# Shaping an antibody against a Burkholderia OmpA family protein

The target is an OmpA family protein from Burkholderia cenocepacia, possibly a single domain of it.

Target sequence: MMATVGRTIAASVPGAYVQVVGYTDNVPAGAISRGNNQAPSKARAREVARIFAAAGVPMQNISATGQGDADPLADNGTAPGRSRNRRVEVTVSN

Starting antibody Fv: VH: QVQLVQSGAEVKKPGSSVKVSCKASGGTLSYYLVSWVRQAPGQGLEWMGGIFPIRGTANYAQKFQGRVTITADESTSTAYMELSSLRSEDTAVYYCARYTFTIYPGDEGFGVWGQGTLVTVSS VL: AIRMTQSPSSVSASVGDRVTITCRASQGVSLLLAWYQQKPGRAPKLLISTGYLRASGVPSRFSGGGSGRGFTLTISSLQLEDFATYYCQQILRSPYTFGQGTKVEIK

Modelled complex:
């Protein structure tokens, strides 16, 4: 899915800007991100950005950022809600 | 949960301008395409334009180019759409929408619409 | 601009029926297509993102299919609350055009 989306952007929307934003649930990550979900959220975004770049989207047109546990989509008090919050959101603008 | 709350209905005369606001609460507009979509009575949805606030770039449908201005104020989480040189055919409900898509974990979409703002253009 | 064409323009159906709505793009849009439901006097509601991903809280009787230029929205067993107008929208590139709509009416 991600590679197919990336190839379509590269082929059909030259000059498009791609914003990639990673998010976590509210559970603190392990030692790497100790008390802070910024690092894992950014790592998620970077992985998606890498796939888009390999698909042909110019690196200068991709922004990857992490927002930690900000902007939850669902209730962090439930396991299903936390799963929905562990996500990557993408915006394409031309 | 993010909500988009729009300014209230307006009655305008031909030749004037209208500026509709769209305020996000419980979330941000910064990283998202904020679109403006209108719907004339009994008609379908028509994309007017949108803004990507973190880059400050706005794009417009050709039909509205030169008459519409879309801006955002990140400090107040508010987007604005101003339509000038109003005509009777501009009578419509105007919606804002914050749109992105989720590709990981993969099976959820995302989209939030404001409640709509009726703009009536009559003499 | 990418033109989006929906068919049919309207459907007359009964509770329990299977309903299929088609959306065609004038050029390929890959998976970058959304489906919306709109009831009279209400804002549109996102049903399907990226061609097939149901939005949060959307019943499983709604499914999206297709990619490229041709897409379908299927309601496997129509319920009373599903009588509404449905729109597709391509989200590949500006202007992000909508289909003209399909009204699903009670028979």
């Amino acid at each position: 899915m991600m590679a197919t989306v990336g190839r379509t952007i590269a082929a059909s929307v030259p000059g498009a800007y791609v914003q990639v934003v990673g998010y976590t649930d509210n559970v603190p990550a392990g030692a790497i991100s100790r008390g802070n979900n910024q690092a894992p959220s950014k790592a998620r975004a970077r992985e998606v950005a890498r796939i888009f770049a390999a698909a042909g989207v110019p690196m200068q047109n991709i922004s990857a950022t992490g927002q930690g546990d900000a902007d939850p989509l669902a209730d962090n008090g439930t396991a299903p809600g936390r799963s929905r919050n562990r996500r990557v959101e993408v915006t394409v603008s031309n | 949960q993010v909500q988009l709350v729009q300014s209230g209905a307006e009655v305008k005369k031909p030749g004037s301008s209208v500026k509709v606001s769209c305020k996000a609460s419980g979330g941000t507009l910064s990283y998202y395409l904020v679109s403006w979509v209108r719907q004339a009575p009994g008609q379908g949805l028509e994309w007017m334009g949108g803004i990507f606030p973190i880059r400050g770039t706005a794009n417009y449908a050709q039909k509205f180019q030169g008459r519409v201005t879309i801006t955002a104020d990140e400090s107040t989480s508010t987007a604005y759409m101003e339509l000038s040189s109003l005509r009777s055919e501009d009578t419509a409900v105007y919606y804002c929408a914050r749109y992105t898509f989720t590709i990981y974990p993969g099976d959820e979409g995302f989209g939030v619409w404001g409640q709509g703002t009726l703009v009536t253009v009559s003499s | 601009a990418i033109r989006m064409t929906q068919s049919p323009s309207s459907v007359s159906a009964s509770v329990g029926d299977r309903v299929t709505i088609t959306c065609r793009a004038s050029q390929g849009v890959s998976l970058l297509l959304a489906w919306y439901q709109q009831k009279p006097g209400r804002a549109p509601k996102l049903l399907i993102s990226t061609g097939y991903l149901r939005a949060s809280g959307v019943p499983s009787r709604f499914s999206g299919g297709g990619s490229g230029r041709g897409f379908t929205l299927t309601i496997s067993s129509l319920q009373l609350e599903d009588f509404a107008t449905y729109y597709c929208q391509q989200i590949l590139r500006s202007p992000y055009t909508f289909g003209q709509g399909t009204k699903v009416e009670i028979k």

None of these binders has been made or assayed, so all structures and binding effects are predictions. Numbering is sequential along each chain. H: and L: mark heavy and light chain residues, and unprefixed residues belong to the target.

In the starting design, the H3 loop pairs backbone to backbone with the target strand at Val88 and Val90. H1 and H2 cover the sheet around Gln19, while the light chain meets the helix at Thr8 and the chain end at Asn94.

## The H3 loop and its flanks

Problem: Candidate 1 changes H:glycine 27 to serine, H:phenylalanine 101 to histidine, H:isoleucine 103 to threonine and L:serine 30 to glutamate. H:Gly27 grazes Asp71, H:Phe101 lies against Val5 and Val90, H:Ile103 sits among Met2, Val48 and Phe52, and L:Ser30 hydrogen-bonds to Thr8. What happens?

Solution: It underperforms in silico and yields no reliable pose. Polar groups may suit the greasy patch beside the strand poorly.

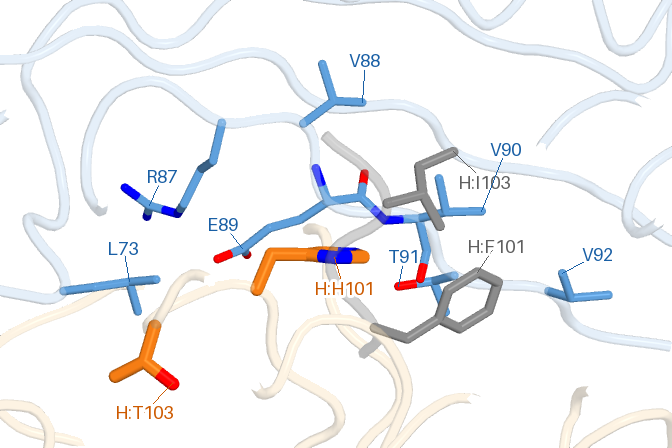
H:isoleucine 103 to threonine and H:phenylalanine 101 to histidine, overlaid on the earlier pose near Val88 and Val90, with old side chains gray, new ones orange and target residues blue. Only one of the repeated predictions is pictured each time, with dashes for its possible hydrogen bonds; a bond that most other predictions lack is treated as absent in the text.

Problem: Candidate 2 changes H:phenylalanine 101 to aspartate, H:phenylalanine 110 to histidine, L:leucine 32 to glycine and L:leucine 53 to phenylalanine. The originals touch Val5 and Val90, Leu73, Val5 (faintly) and Met1, respectively. How does it fare?

Solution: Computed binding goes down, and the pose is uncertain. Burying a charge among valines is a plausible cost.

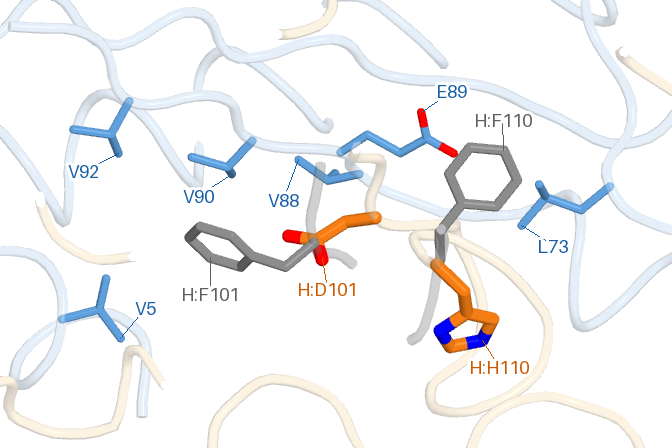
H:phenylalanine 101 to aspartate and H:phenylalanine 110 to histidine, overlaid on the earlier pose near Val5, Leu73 and Val90.

Problem: Candidate 3 changes H:glycine 26 to lysine and H:phenylalanine 52 to tyrosine. The glycine skims Asp71, and the ring rests on Tyr17, Gln19, Thr91 and Ser93. What follows?

Solution: The pair is predicted to diminish binding. Without a dependable pose, contacts cannot explain why.

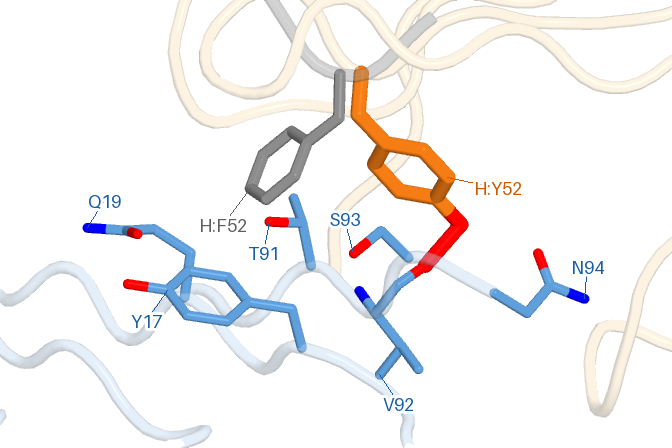
H:phenylalanine 52 to tyrosine near Tyr17, Gln19 and Thr91.

Problem: Candidate 4 changes L:serine 30 to leucine and L:serine 94 to asparagine. The first serine bonds to Thr8, and the second's backbone to Asn94. Does the complex benefit?

Solution: The mutations are predicted to destabilize it, and no clear pose emerges. Leucine's lack of a hydroxyl for Thr8 may contribute.

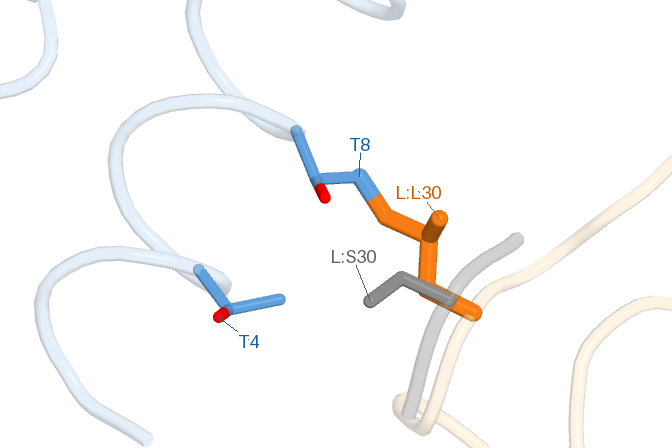
L:serine 30 to leucine near Thr4 and Thr8.

Problem: Candidate 5 changes H:arginine 55 to methionine, H:proline 105 to tyrosine, H:phenylalanine 110 to leucine and L:serine 30 to tyrosine. These contact Tyr17, Arg87, Leu73 and Thr8, respectively. What results?

Solution: It underperforms in silico, with its placement unresolved. Losing proline could loosen H3, but the starting design stays the running best for reasons the contacts cannot settle.

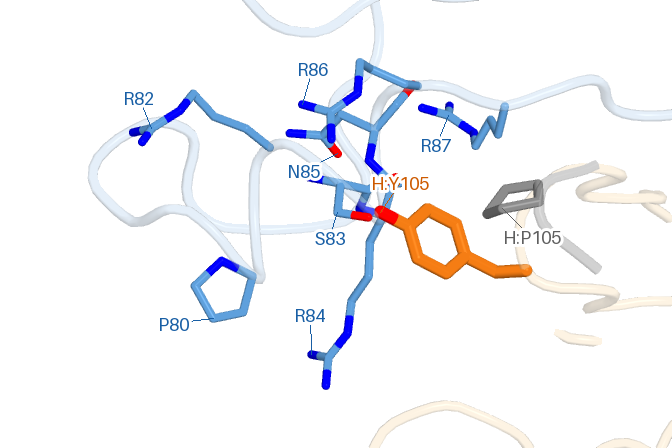
H:proline 105 to tyrosine, overlaid on the earlier pose near Ser83 and Arg87.

## Along the strand edge

Problem: Candidate 6 changes H:tyrosine 99 to phenylalanine, H:threonine 100 to serine, H:isoleucine 103 to valine and L:serine 94 to glutamine. H:Tyr99 brushes Thr91, H:Thr100 bonds to Val90 and Thr91, H:Ile103 occupies the greasy patch, and L:Ser94 meets Asn94. Which way does it go?

Solution: It outperforms in silico, and all its mutations carry forward. H:Ser100 hydrogen-bonds to Glu89, H:Val103 trades Phe52 for packing on Val88, and L:Gln94 nestles against Asn94. Keeping the patch nonpolar probably matters, though no mutation is isolated.

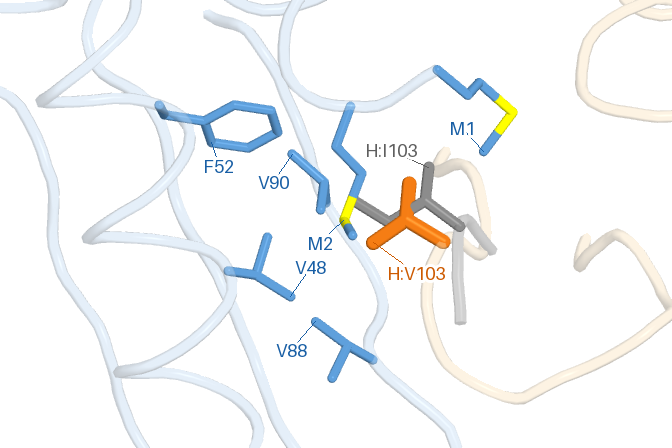
H:isoleucine 103 to valine near Met2, Val48, Val88 and Val90.

Problem: Candidate 7 changes H:tyrosine 104 to serine and H:phenylalanine 110 to arginine. The tyrosine leans on Val88, and the phenylalanine on Leu73 and Glu89. What is the effect?

Solution: Computed binding goes up sharply, making this the running best. H:Ser104 pairs with Val88's backbone. H:Arg110 retains Leu73 and forms salt bridges with Asp71 and Glu89, which plausibly outweigh repulsion from nearby Arg87.

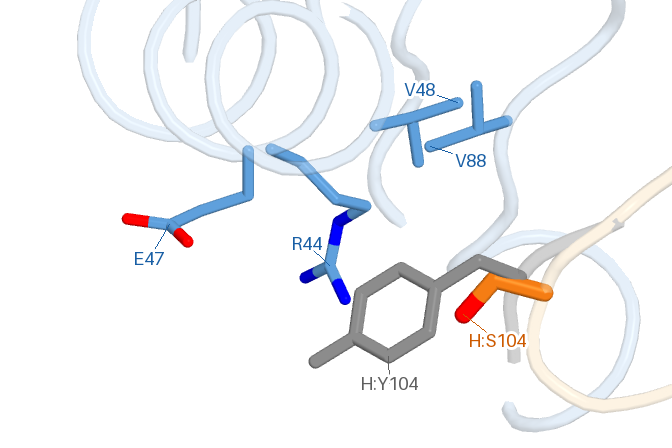
H:tyrosine 104 to serine near Arg44 and Val88.

Problem: Candidate 8 changes H:proline 105 to aspartate and H:glutamate 108 to phenylalanine. The proline rests on Arg87, and the glutamate pairs with Arg84. How does it compare?

Solution: It is predicted to diminish binding. H:Asp105 bonds to Ser83 and H:Phe108 reaches Met1, apparently too little to repay the lost salt bridge and H:Val103's reduced packing.

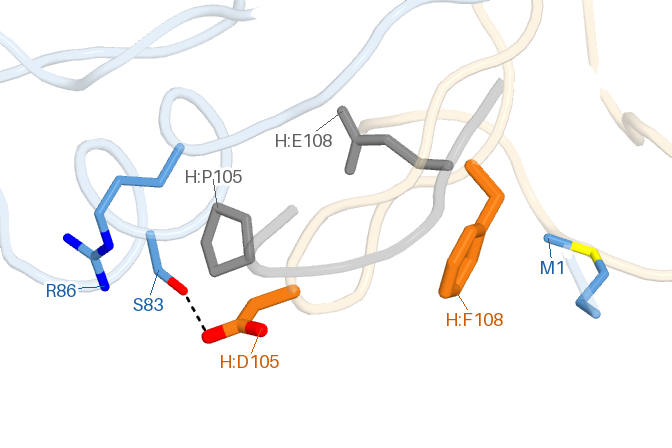
H:proline 105 to aspartate and H:glutamate 108 to phenylalanine near Met1 and Ser83, with the old binder overlaid on the new pose.

Problem: Candidate 9 changes H:threonine 102 to isoleucine and H:serine 104 to tyrosine. They contact Arg87 and Val88, respectively. What happens?

Solution: The pair is predicted to stabilize the complex and joins the running best. H:Ile102 spans Arg87 and Glu89, and the restored H:Tyr104 adds Arg44. Both probably cover the carbon stems of these long side chains. This also hints that arginine drove candidate 7's gain.

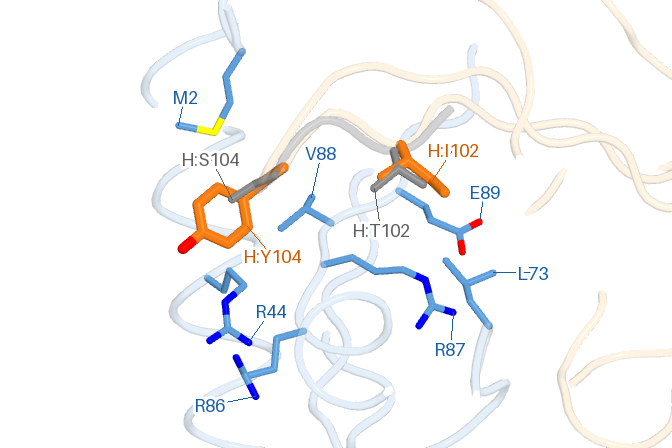
H:serine 104 to tyrosine and H:threonine 102 to isoleucine near Arg44, Arg87 and Glu89.

Problem: Candidate 10 changes H:serine 100 to threonine, H:phenylalanine 101 to glutamine, L:leucine 32 to alanine and L:leucine 92 to serine. H:Ser100 bonds to Glu89, H:Phe101 covers Val5, and the leucines lie along Thr8, Ser12 and Val13. What is the verdict?

Solution: Computed binding goes down. H:Thr100 keeps Glu89, but H:Gln101 moves to Val92 and the smaller light chain residues leave the helix. Lost nonpolar cover is a likely cause.

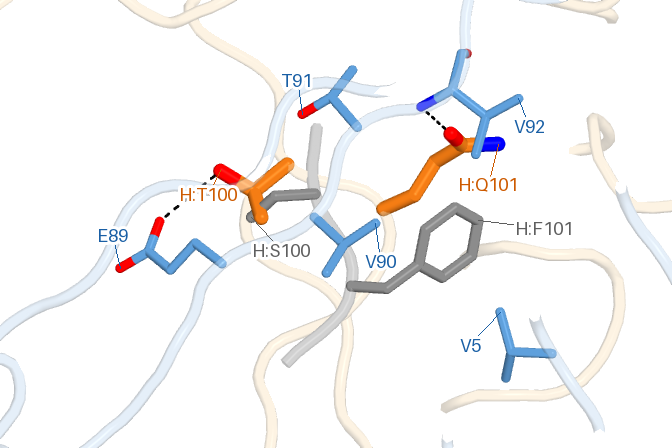
H:phenylalanine 101 to glutamine and H:serine 100 to threonine near Val5, Glu89 and Val92.

## The sheet face and the rim

Problem: Candidate 11 changes H:tyrosine 31 to arginine, H:arginine 55 to tyrosine, H:phenylalanine 101 to leucine and L:glutamine 94 to arginine. H:Tyr31 covers Gln19, Val21, Thr65 and Gln67, while the others touch Tyr17, Val5, and Ser93 and Asn94, respectively. How does it do?

Solution: It underperforms badly in silico. H:Arg31 retains only Thr65, H:Tyr55 shifts to Gln19, H:Leu101 abandons Val5 and L:Arg94 loses Ser93. The original rings seem to fit these surfaces better.

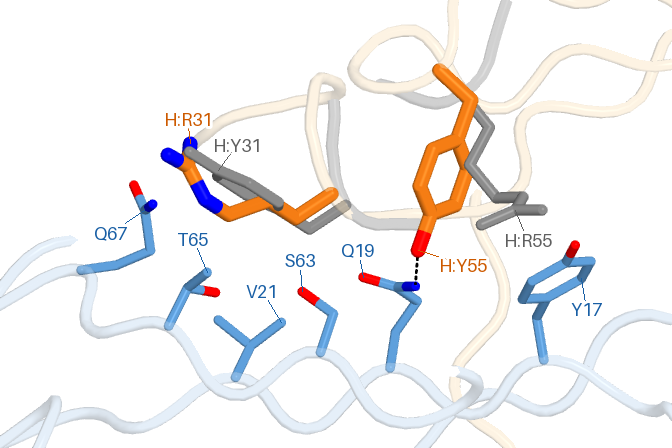
H:tyrosine 31 to arginine and H:arginine 55 to tyrosine near Tyr17, Gln19 and Thr65.

Problem: Candidate 12 changes H:threonine 28 to leucine, H:arginine 110 to valine, L:serine 56 to aspartate and L:arginine 93 to asparagine. H:Thr28 touches Gln67, H:Arg110 bridges Asp71 and Glu89, L:Ser56 bonds to Arg84, and L:Arg93 grazes Asn94. What is the net effect?

Solution: Computed binding holds about level, and the running best stands. H:Val110 keeps only Leu73. That loss may be offset as H:Leu28 adds Tyr23 and Ala70, L:Asp56 forms a salt bridge with Arg84, and L:Asn93 bonds to Asn94.

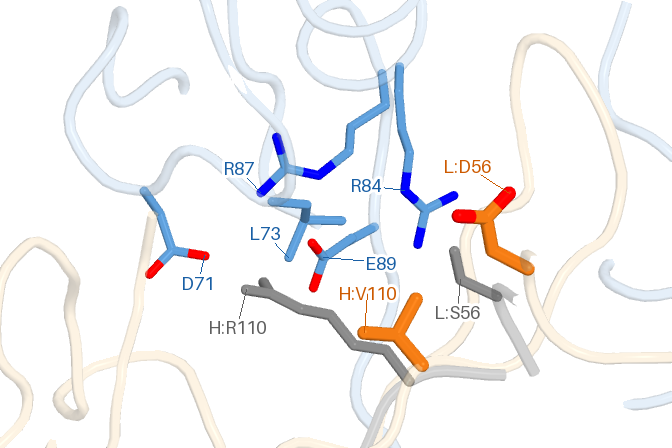
H:arginine 110 to valine and L:serine 56 to aspartate near Asp71, Arg84 and Glu89.

Problem: Candidate 13 changes H:phenylalanine 52 to asparagine and H:arginine 55 to isoleucine. Both touch Tyr17, and the ring also covers Gln19, Thr91 and Ser93. What follows?

Solution: The pair is predicted to destabilize the complex. H:Ile55 keeps Tyr17, but H:Asn52 merely bonds to Ser93, probably a poor exchange for broad packing.

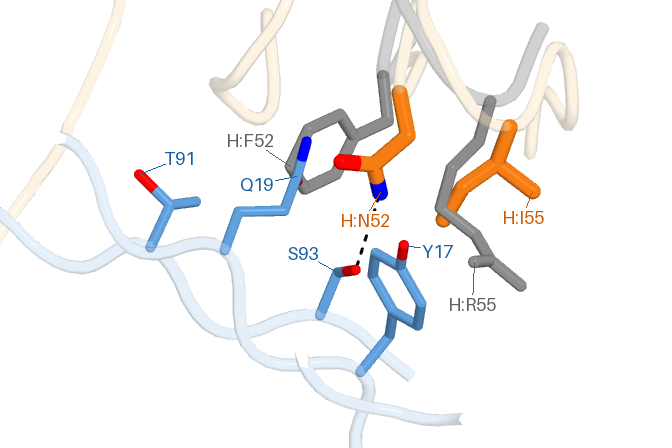
H:phenylalanine 52 to asparagine and H:arginine 55 to isoleucine near Tyr17 and Ser93.

Problem: Candidate 14 changes H:serine 100 to alanine and L:tyrosine 52 to arginine. The serine bonds to Glu89, and the tyrosine skims Thr4. Does it matter?

Solution: Predicted binding is essentially unchanged, so neither mutation is kept. H:Ala100 only brushes the strand and L:Arg52 finds no lasting partner, suggesting the serine's hydrogen bond is dispensable.

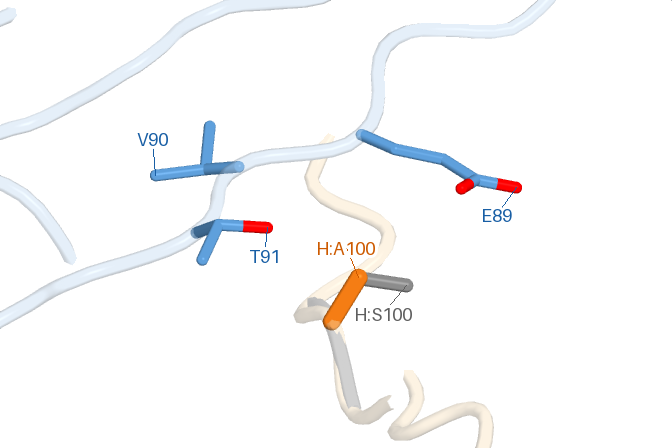
H:serine 100 to alanine near Glu89, Val90 and Thr91.

## The acidic patch and the adjoining strand

Problem: Candidate 15 changes H:arginine 110 to serine, L:serine 30 to arginine, L:leucine 31 to methionine and L:tyrosine 96 to leucine. H:Arg110 holds Asp71 and Glu89, while the others contact Ser12, Thr8 and Asn94, respectively. What results?

Solution: Computed binding goes down steeply, with no trustworthy pose. Unlike candidate 12, it may offer nothing to replace the salt bridges.

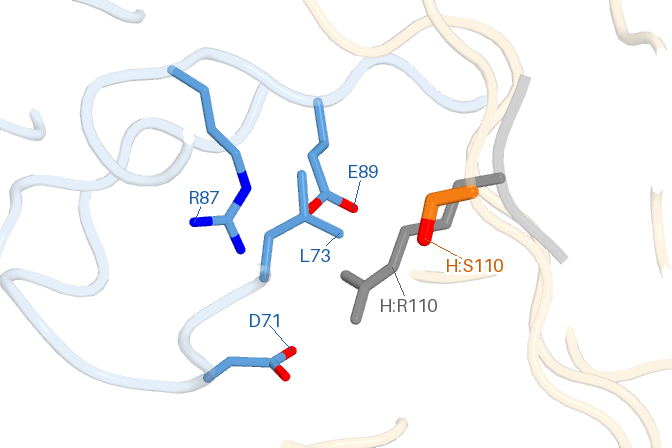
H:arginine 110 to serine near Asp71, Leu73 and Glu89.

Problem: Candidate 16 changes H:arginine 98 to lysine, H:proline 105 to aspartate, L:leucine 32 to valine and L:tyrosine 96 to phenylalanine. H:Arg98 bridges Asp71 and Glu89, H:Pro105 touches Arg87, L:Leu32 covers Thr8 and Val13, and L:Tyr96 bonds to Asn94. How does it fare?

Solution: It is predicted to diminish binding greatly, and the pose moves. H:Lys98 holds only Glu89, and the other new residues make little or no contact. Lysine probably cannot span the acids as arginine's forked tip does.

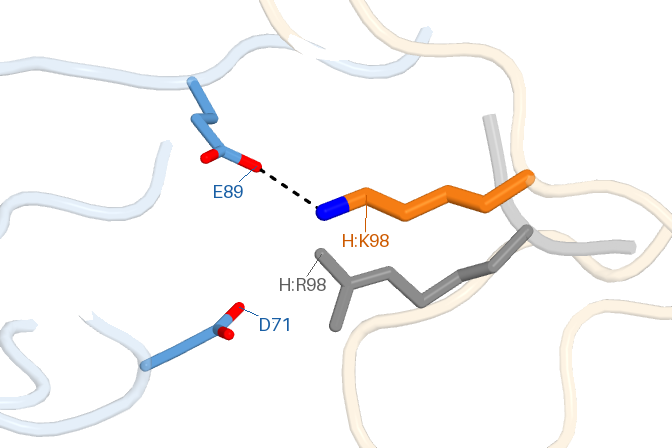
H:arginine 98 to lysine near Asp71 and Glu89.

Problem: Candidate 17 changes H:isoleucine 102 to tyrosine and H:tyrosine 104 to arginine. The isoleucine lies on Arg87 and Glu89, and the tyrosine on Arg44 and Val88. What happens?

Solution: It underperforms in silico. Both new side chains turn toward Met2, and H:Val103 loses its backbone bond to Val88, suggesting that the loop slips out of register.

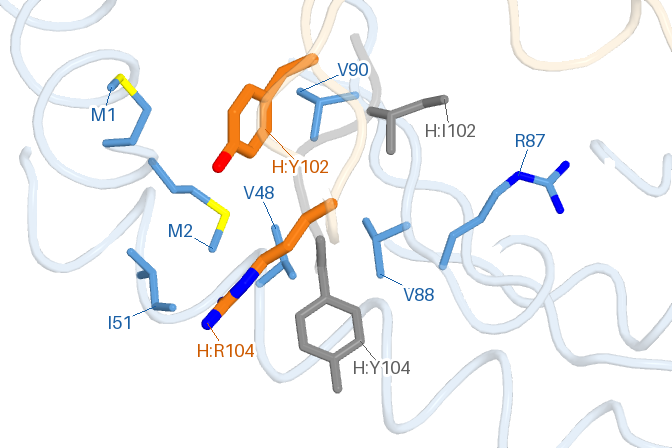
H:tyrosine 104 to arginine and H:isoleucine 102 to tyrosine near Met2, Val88 and Val90.

## What the target wants

The best design is candidate 9, which far outperforms the start in silico and has a confidently modelled interface. It carries H:Phe99, H:Ser100, H:Ile102, H:Val103, H:Arg110 and L:Gln94.

Final sequence: VH: QVQLVQSGAEVKKPGSSVKVSCKASGGTLSYYLVSWVRQAPGQGLEWMGGIFPIRGTANYAQKFQGRVTITADESTSTAYMELSSLRSEDTAVYYCARFSFIVYPGDEGRGVWGQGTLVTVSS VL: AIRMTQSPSSVSASVGDRVTITCRASQGVSLLLAWYQQKPGRAPKLLISTGYLRASGVPSRFSGGGSGRGFTLTISSLQLEDFATYYCQQILRQPYTFGQGTKVEIK

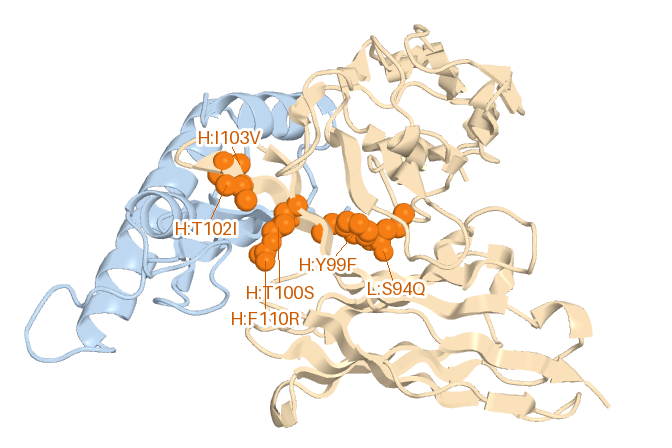
The final complex, with the target pale blue, the binder pale orange and side chains that differ from the start as orange spheres.

The predictions favor an H3 loop paired with the backbone of Val88 and Val90, carrying nonpolar H:Phe101, H:Ile102 and H:Val103 and aromatic H:Tyr104. They favor arginines at H:98 and H:110 facing Asp71 and Glu89, and an acid at H:108 facing Arg84. The sheet appears to want the rings of H:Tyr31 and H:Phe52, and the helix the leucines at L:32 and L:92. H:100 tolerates either serine or alanine.

The predictions discourage polar residues in the greasy patch, replacing H:Pro105 or L:Ser30, and giving up salt bridges without compensation. Because every candidate combines mutations, these preferences remain inferences.